The surface this binder covers is formed by a helix, a neighboring strand and nearby loops of 4a-hydroxytetrahydrobiopterin dehydratase from Flavobacteriales. It offers a mix of hydrophobic and polar side chains, along with an exposed edge of backbone.

The target sequence is: MSTSKGWSEEQGRLRKELNFKNFEMAVDYINKVAQLAEQHNHHPKIINTYNQVNLELWTHDENAITELDWKLAKAIDELDVNFE

The starting minibinder, 76 residues long, is: GEDDDDDDGLSLEELLEKLKELYKKIMKSKGDDRDKAMKKYEKLYRKTMKKYPGYEVWIWFNPKTKTVHLELRKAD

Structure prediction before any mutation:
Amino acid sequence: MSTSKGWSEEQGRLRKELNFKNFEMAVDYINKVAQLAEQHNHHPKIINTYNQVNLELWTHDENAITELDWKLAKAIDELDVNFE
Amino acid sequence: GEDDDDDDGLSLEELLEKLKELYKKIMKSKGDDRDKAMKKYEKLYRKTMKKYPGYEVWIWFNPKTKTVHLELRKAD
């Protein structure tokens, strides 16, 4: 099971930090997030540092957070803890 | 093996290229092949982070080409 700080709103972006128990879980999570991004045609910035993953979501056309970002964030939260 | 010796001469860009190749294998592979690629990726990742402390992997998914782009950037 991973731990996270939840989503915060910073500088027009949704940000989330996740800390996984091991490196493999972090990479697997990143791959699943990438697949969701493809499905939503909306991709986050993903940053990986050892067992830690940081996500940033925003809508480029509006340079702001929109409902599309929140929809992807919800899908990400459901995917990363319940499907593995 | 490769933890200590030959990779000491590799630039950050060269290490990144190797990391990209292994990451792609993880995404394309299943079962044993995926597990082997994951172990190699983690080993190289840890060696890279040890050689370049303070760096992190930035991952971008390109939906047009359906590829994952990796960058190594110094954490601020």

Every structure and outcome here is a computed prediction, untested in the laboratory. Each step makes substitutions in the best binder so far, called the baseline, and is compared with it.

## Step 1: E42F and K66Y

Binder E42 rests against target F23, and K66 grazes target E38. What happens when E42F and K66Y make both aromatic?

The pair is expected to help and becomes the baseline. The binder shifts: F42 meets target Y50, Y66 grazes target A34, and binder Y23 moves its hydrogen bond from target N31 to N48. Ring contact may contribute, but neither substitution is isolated.

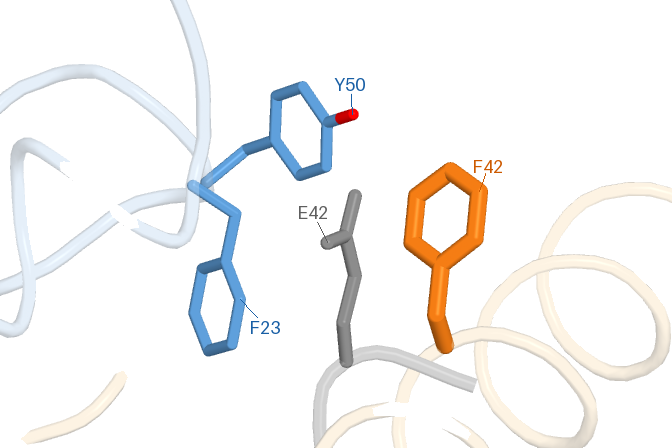
E42F beside target F23 and Y50, with the old side chain gray, the new one orange and target residues blue. Dashes in these pictures mark polar contacts in a single prediction; a bond that most other predictions lack is treated as absent in the text.

## Step 2: R34H and Y66R

Binder R34 forms a salt bridge with target D28, while Y66 just reaches target A34. How do R34H and Y66R fare?

They are predicted to be very harmful and are dropped. H34 only brushes target N31, and R66 bridges to target E38. The new charge pair apparently cannot replace the old one.

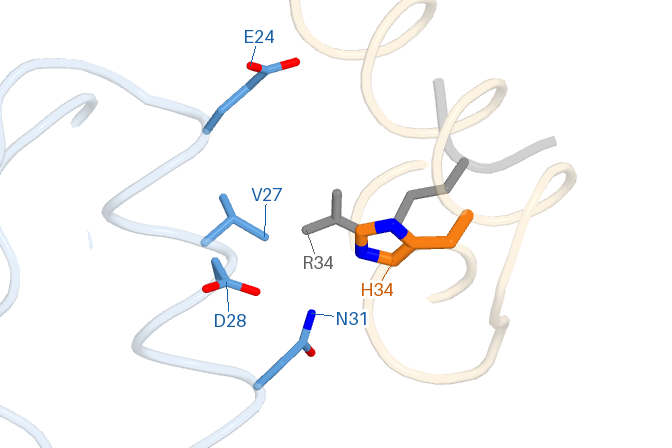
R34H beside target E24, V27, D28 and N31.

## Step 3: Y23L and Y45Q

Binder Y23 touches target F23 and hydrogen-bonds to target N48, while Y45 lies against target Y50. What follows from Y23L and Y45Q?

This is expected to hurt badly, so the baseline stays. The binder can no longer be placed reliably, perhaps because two aromatic contacts disappear together.

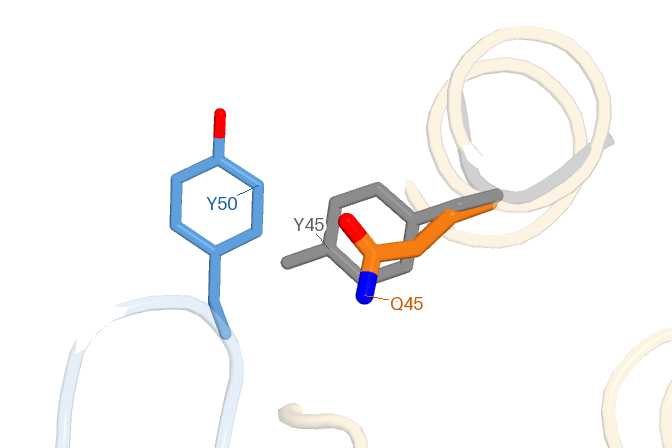
Y45Q overlaid on the baseline pose, near target Y50.

## Step 4: Y23R and M38F

Binder Y23 meets target F23 and N48, and M38 spans target F23, E24 and V27. What do Y23R and M38F do?

They are predicted to be very harmful and are discarded. No dependable pose emerges. Either a charge or a bulky ring could fit poorly on this largely hydrophobic patch.

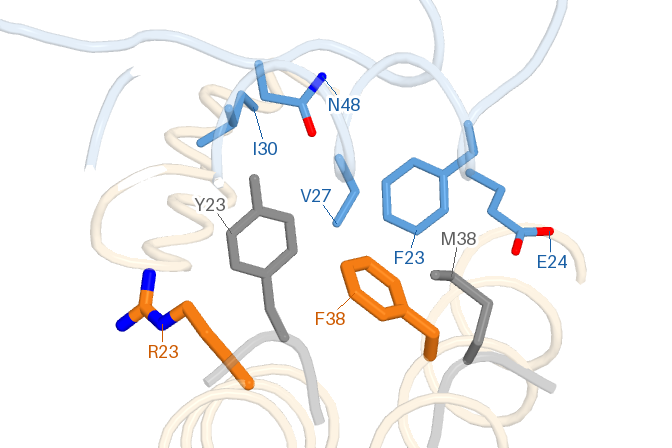
M38F and Y23R overlaid on the baseline pose, near target F23, V27 and N48.

## Step 5: E56F and K64R

Binder E56 grazes target T49, and loop residue K64 leans on target H43. Do E56F and K64R change the picture?

They are expected to hurt and are not kept. F56 sits against target T49 and R64 retains target H43, so the contacts do not explain the decline.

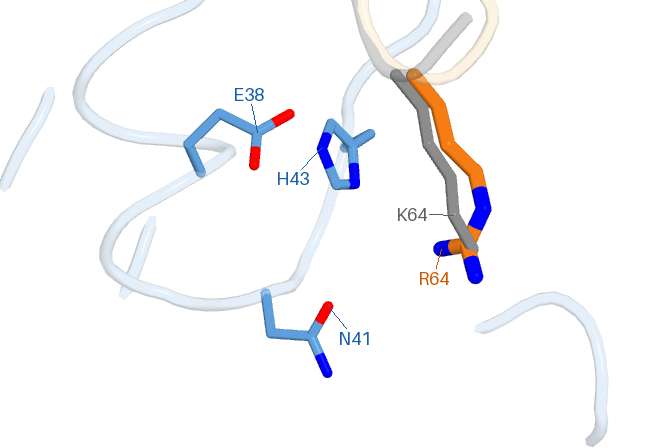
K64R beside target E38, N41 and H43.

## Step 6: V57H and P63H

Binder V57 skims target N48 and T49, while P63 nestles among target A34, H43 and I46. What comes of V57H and P63H?

The pair is predicted to be very harmful, and the baseline stands. Placement becomes uncertain, possibly because larger, polar rings crowd the binder's first strand and the loop after it.

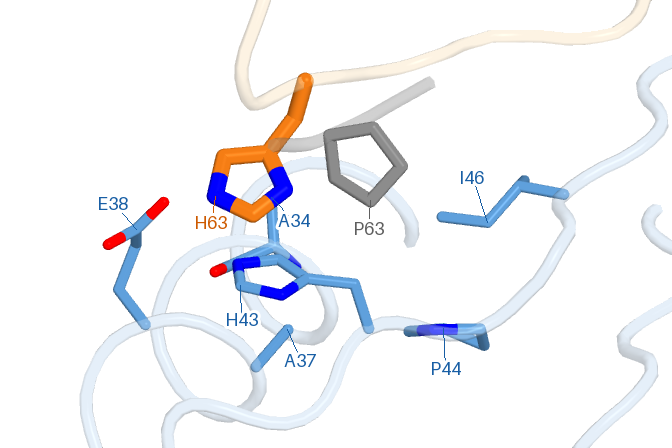
P63H overlaid on the baseline pose, near target A34, H43 and I46.

## Step 7: I26A and F42W

Binder I26 touches target F23, and F42 touches target Y50. What if I26A shrinks one while F42W enlarges the other?

This is expected to hurt and is set aside. W42 still meets target Y50, but A26 has no lasting contact. The larger ring probably cannot repay the lost packing.

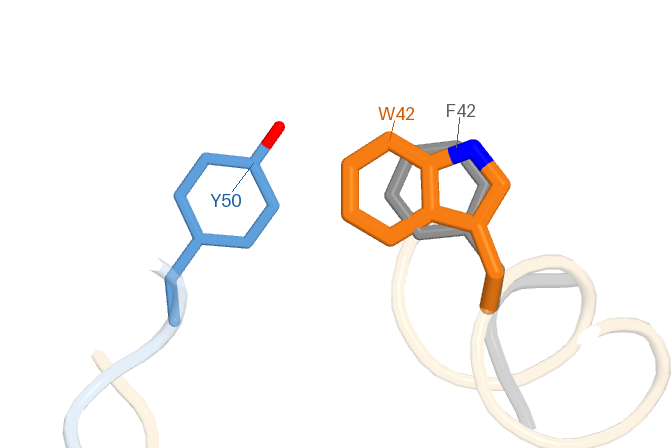
F42W beside target Y50.

## Step 8: I26G and M27Q

In the binder's first helix, I26 meets target F23 and M27 covers target V27 and I30. How do I26G and M27Q turn out?

They are predicted to be very harmful and are dropped. The model finds no convincing placement. Glycine may loosen the helix, and polar glutamine probably suits these hydrophobic partners less well.

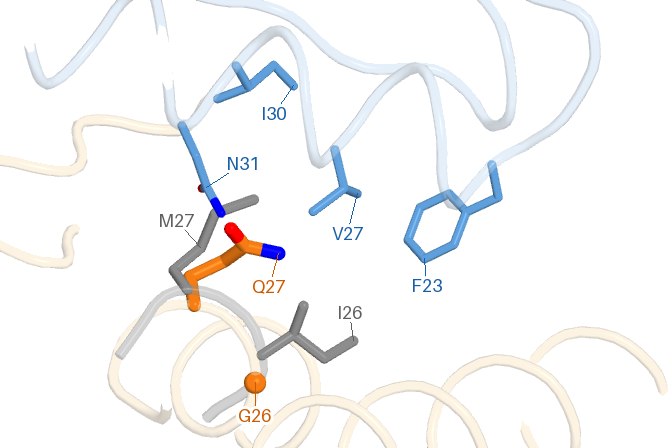
M27Q and I26G overlaid on the baseline pose, near target F23, V27 and I30.

## Step 9: M38I and Y41F

Binder M38 contacts target F23, E24 and V27, and Y41 also meets target F23. What is the effect of M38I and Y41F?

They are predicted to be helpful, and both join the baseline. I38 touches target E24 and F41 keeps target F23. Binder Y23 and I26 now reach target V27, and R34 hydrogen-bonds to target N31, suggesting that the helices seat better.

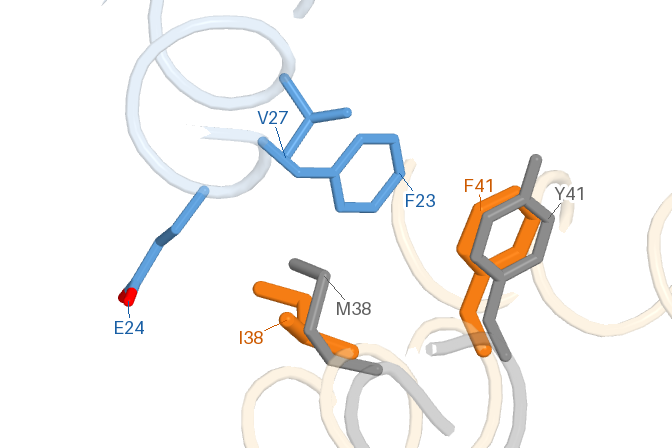
M38I and Y41F beside target F23, E24 and V27.

## Step 10: Y23F and Y45H

Binder Y23 contacts target F23 and V27 and hydrogen-bonds to target N48, while Y45 meets target Y50. Where do Y23F and Y45H lead?

They are expected to hurt greatly, so the baseline holds. Binder F23 keeps only target F23, while H45 stays against target Y50. The lost contacts at 23 or the smaller, more polar ring at 45 could be responsible.

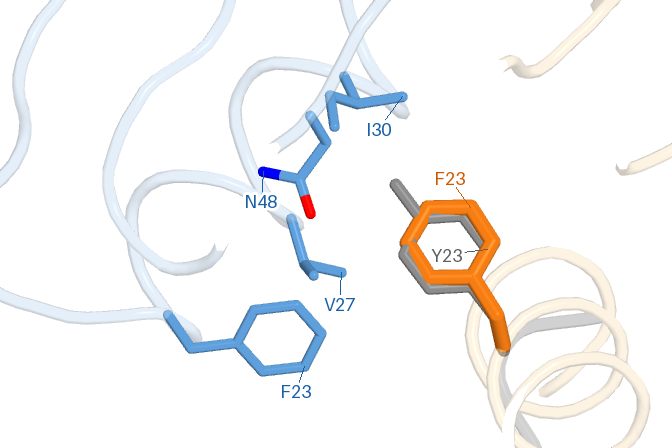
Y23F beside target F23, V27, I30 and N48.

## Step 11: Y23F and F42E

Binder Y23 has those same partners, and F42 lies against target Y50. What if Y23F comes with F42E, which restores the starting glutamate?

This pair is expected to help and becomes the baseline. Binder F23 meets target F23 and V27, E42 meets target F23 and Y50, and I38 gains target F23 and V27. The tyrosine's hydrogen bond seems dispensable here, which points toward Y45H as the previous step's problem.

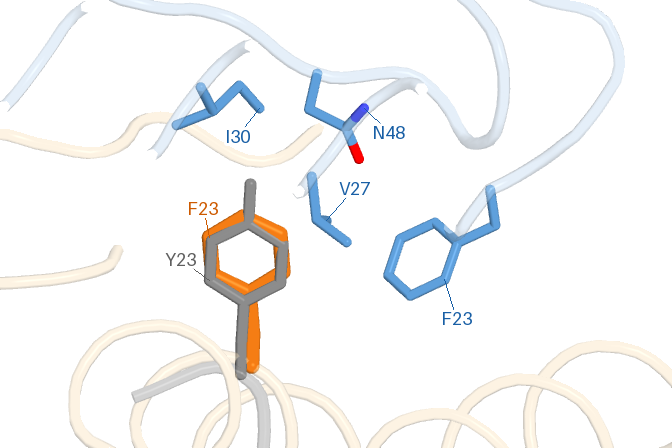
Y23F among target F23, V27, I30 and N48.

## Step 12: K40R and W60L

Binder K40 has no consistent partner, while W60 rests on target I47. Do K40R and W60L matter?

They are predicted to be harmless but bring no clear gain, so the baseline stays. R40 remains unengaged and L60 only brushes target I46 and I47, suggesting that the tryptophan contributes little.

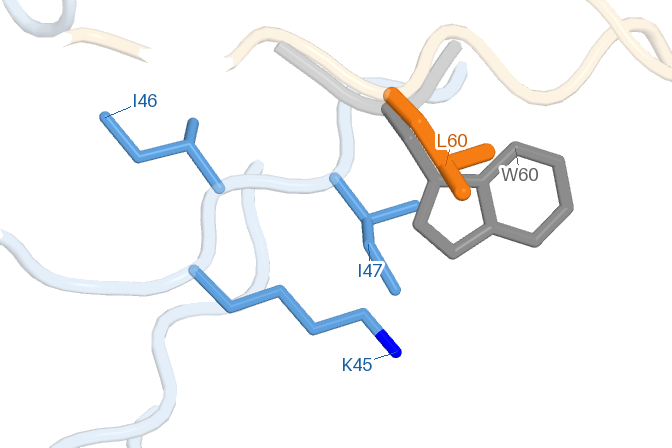
W60L beside target K45, I46 and I47.

## Step 13: M27G and F41I

Binder M27 covers target V27, I30 and N31, and F41 touches target F23 and Y50. What happens with M27G and F41I?

The pair is expected to hurt severely and is discarded. Neither new residue holds a contact, the pose shifts, and binder I26 loses target F23. Both original side chains may help seat the helices.

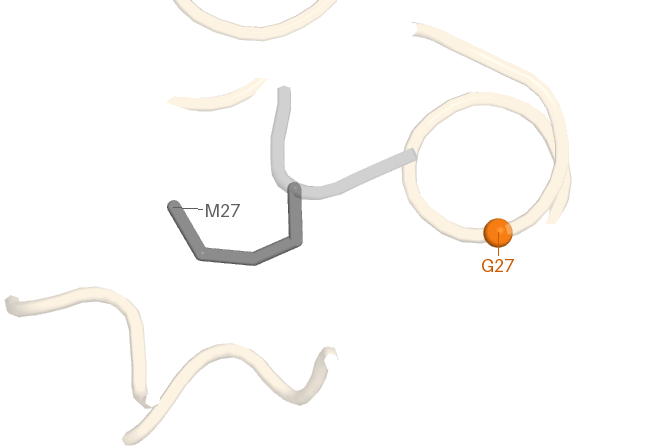
M27G, with the earlier binder overlaid on the new pose.

## Step 14: E42Y and Y45F

Binder E42 and Y45 share target Y50, and E42 also touches target F23. How do E42Y and Y45F fare?

They are predicted to be very harmful and are not kept. The pose becomes unreliable. A ring at 42 might crowd this arrangement, or the hydroxyl at 45 might matter.

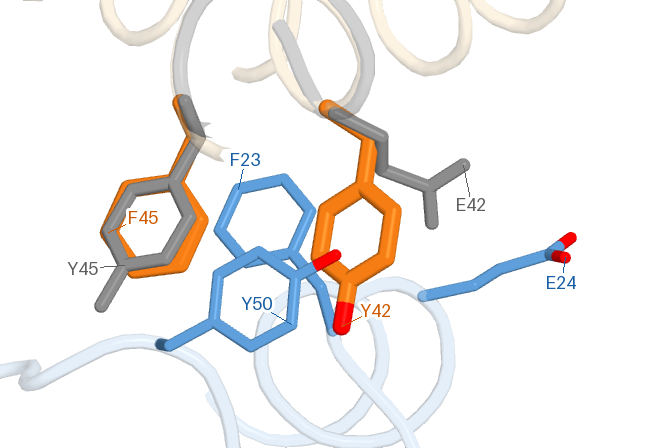
E42Y and Y45F overlaid on the baseline pose, near target F23, E24 and Y50.

## Step 15: F41Y and E56S

Binder F41 meets target F23 and Y50, while E56 grazes target T49. What do F41Y and E56S bring?

They are expected to make little difference, and the baseline remains. Y41 keeps both partners and S56 has none. Either ring seems acceptable at 41.

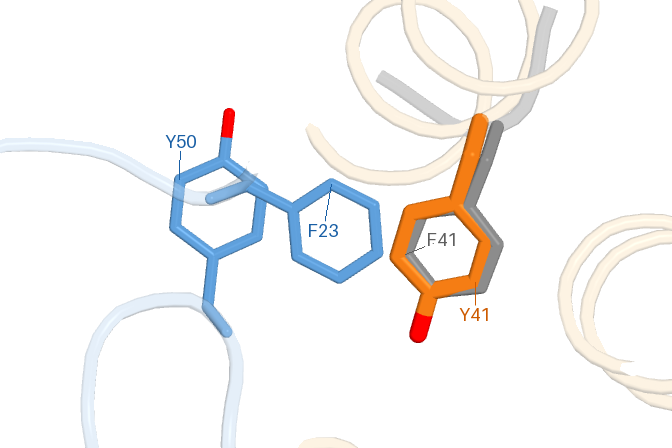
F41Y beside target F23 and Y50.

## Step 16: F41L and V57E

With binder F41 against those two target rings and V57 skimming target N48 and T49, what follows from F41L and V57E?

The pair is predicted to be very harmful and is dropped. No trustworthy placement remains, perhaps because leucine lacks a flat ring or glutamate suits a strand less well than valine.

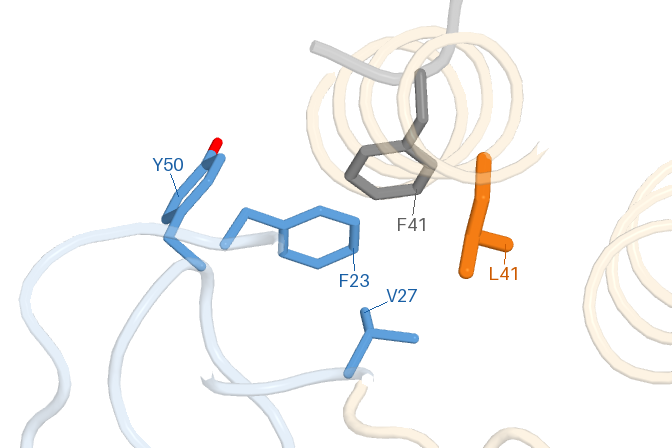
F41L beside target F23, V27 and Y50.

## Step 17: E42T and Y45F

Binder E42 contacts target F23 and Y50, and Y45 contacts target Y50. What if E42T accompanies Y45F?

This is expected to hurt badly, leaving the baseline unchanged. The binder adopts a different pose, with T42 on target V27 and F45 among target F23, V27 and N48. Two setbacks involving Y45F suggest that the hydroxyl matters, although position 42 changes both times.

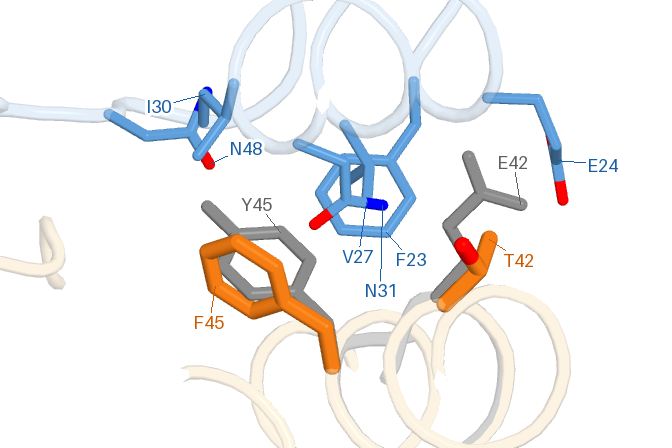
E42T and Y45F near target F23, V27 and N48, with the earlier binder overlaid on the new pose.

## What the predictions favor

The best design comes from step 11 and is predicted to be far better than the start. It carries Y23F, M38I, Y41F and K66Y: GEDDDDDDGLSLEELLEKLKELFKKIMKSKGDDRDKAIKKFEKLYRKTMKKYPGYEVWIWFNPKTYTVHLELRKAD

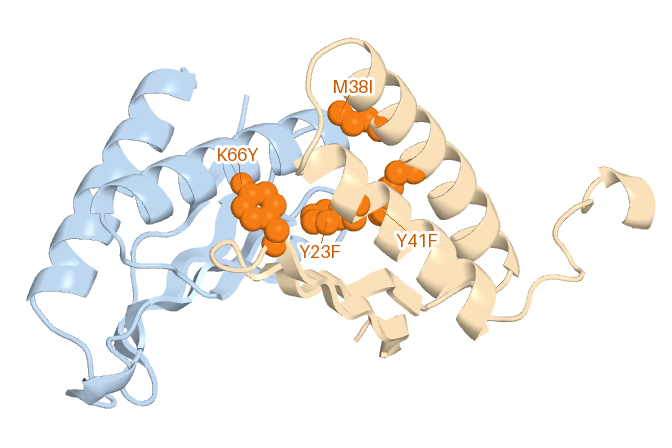
The final complex, with the target pale blue, the binder pale orange and side chains that differ from the start as orange spheres.

Because substitutions come in pairs, preferences at single positions are inferences. The predictions favor hydrophobic cover for target F23, V27 and I30, supplied by binder F23, I26, M27 and I38. Around target Y50, they favor phenylalanine or tyrosine at binder position 41, tyrosine at 45 and, in this setting, glutamate at 42. Binder R34 adds polar links to target D28 and N31.

Along the target's strand, binder I59 and F61 form backbone hydrogen bonds with target N48 and I46, flanked by the binder's compact V57 and P63. The predictions argue against larger polar residues at those flanks, glycine or alanine in place of the first helix's contacts, aliphatic residues at 41, and replacing binder R34 or Y45.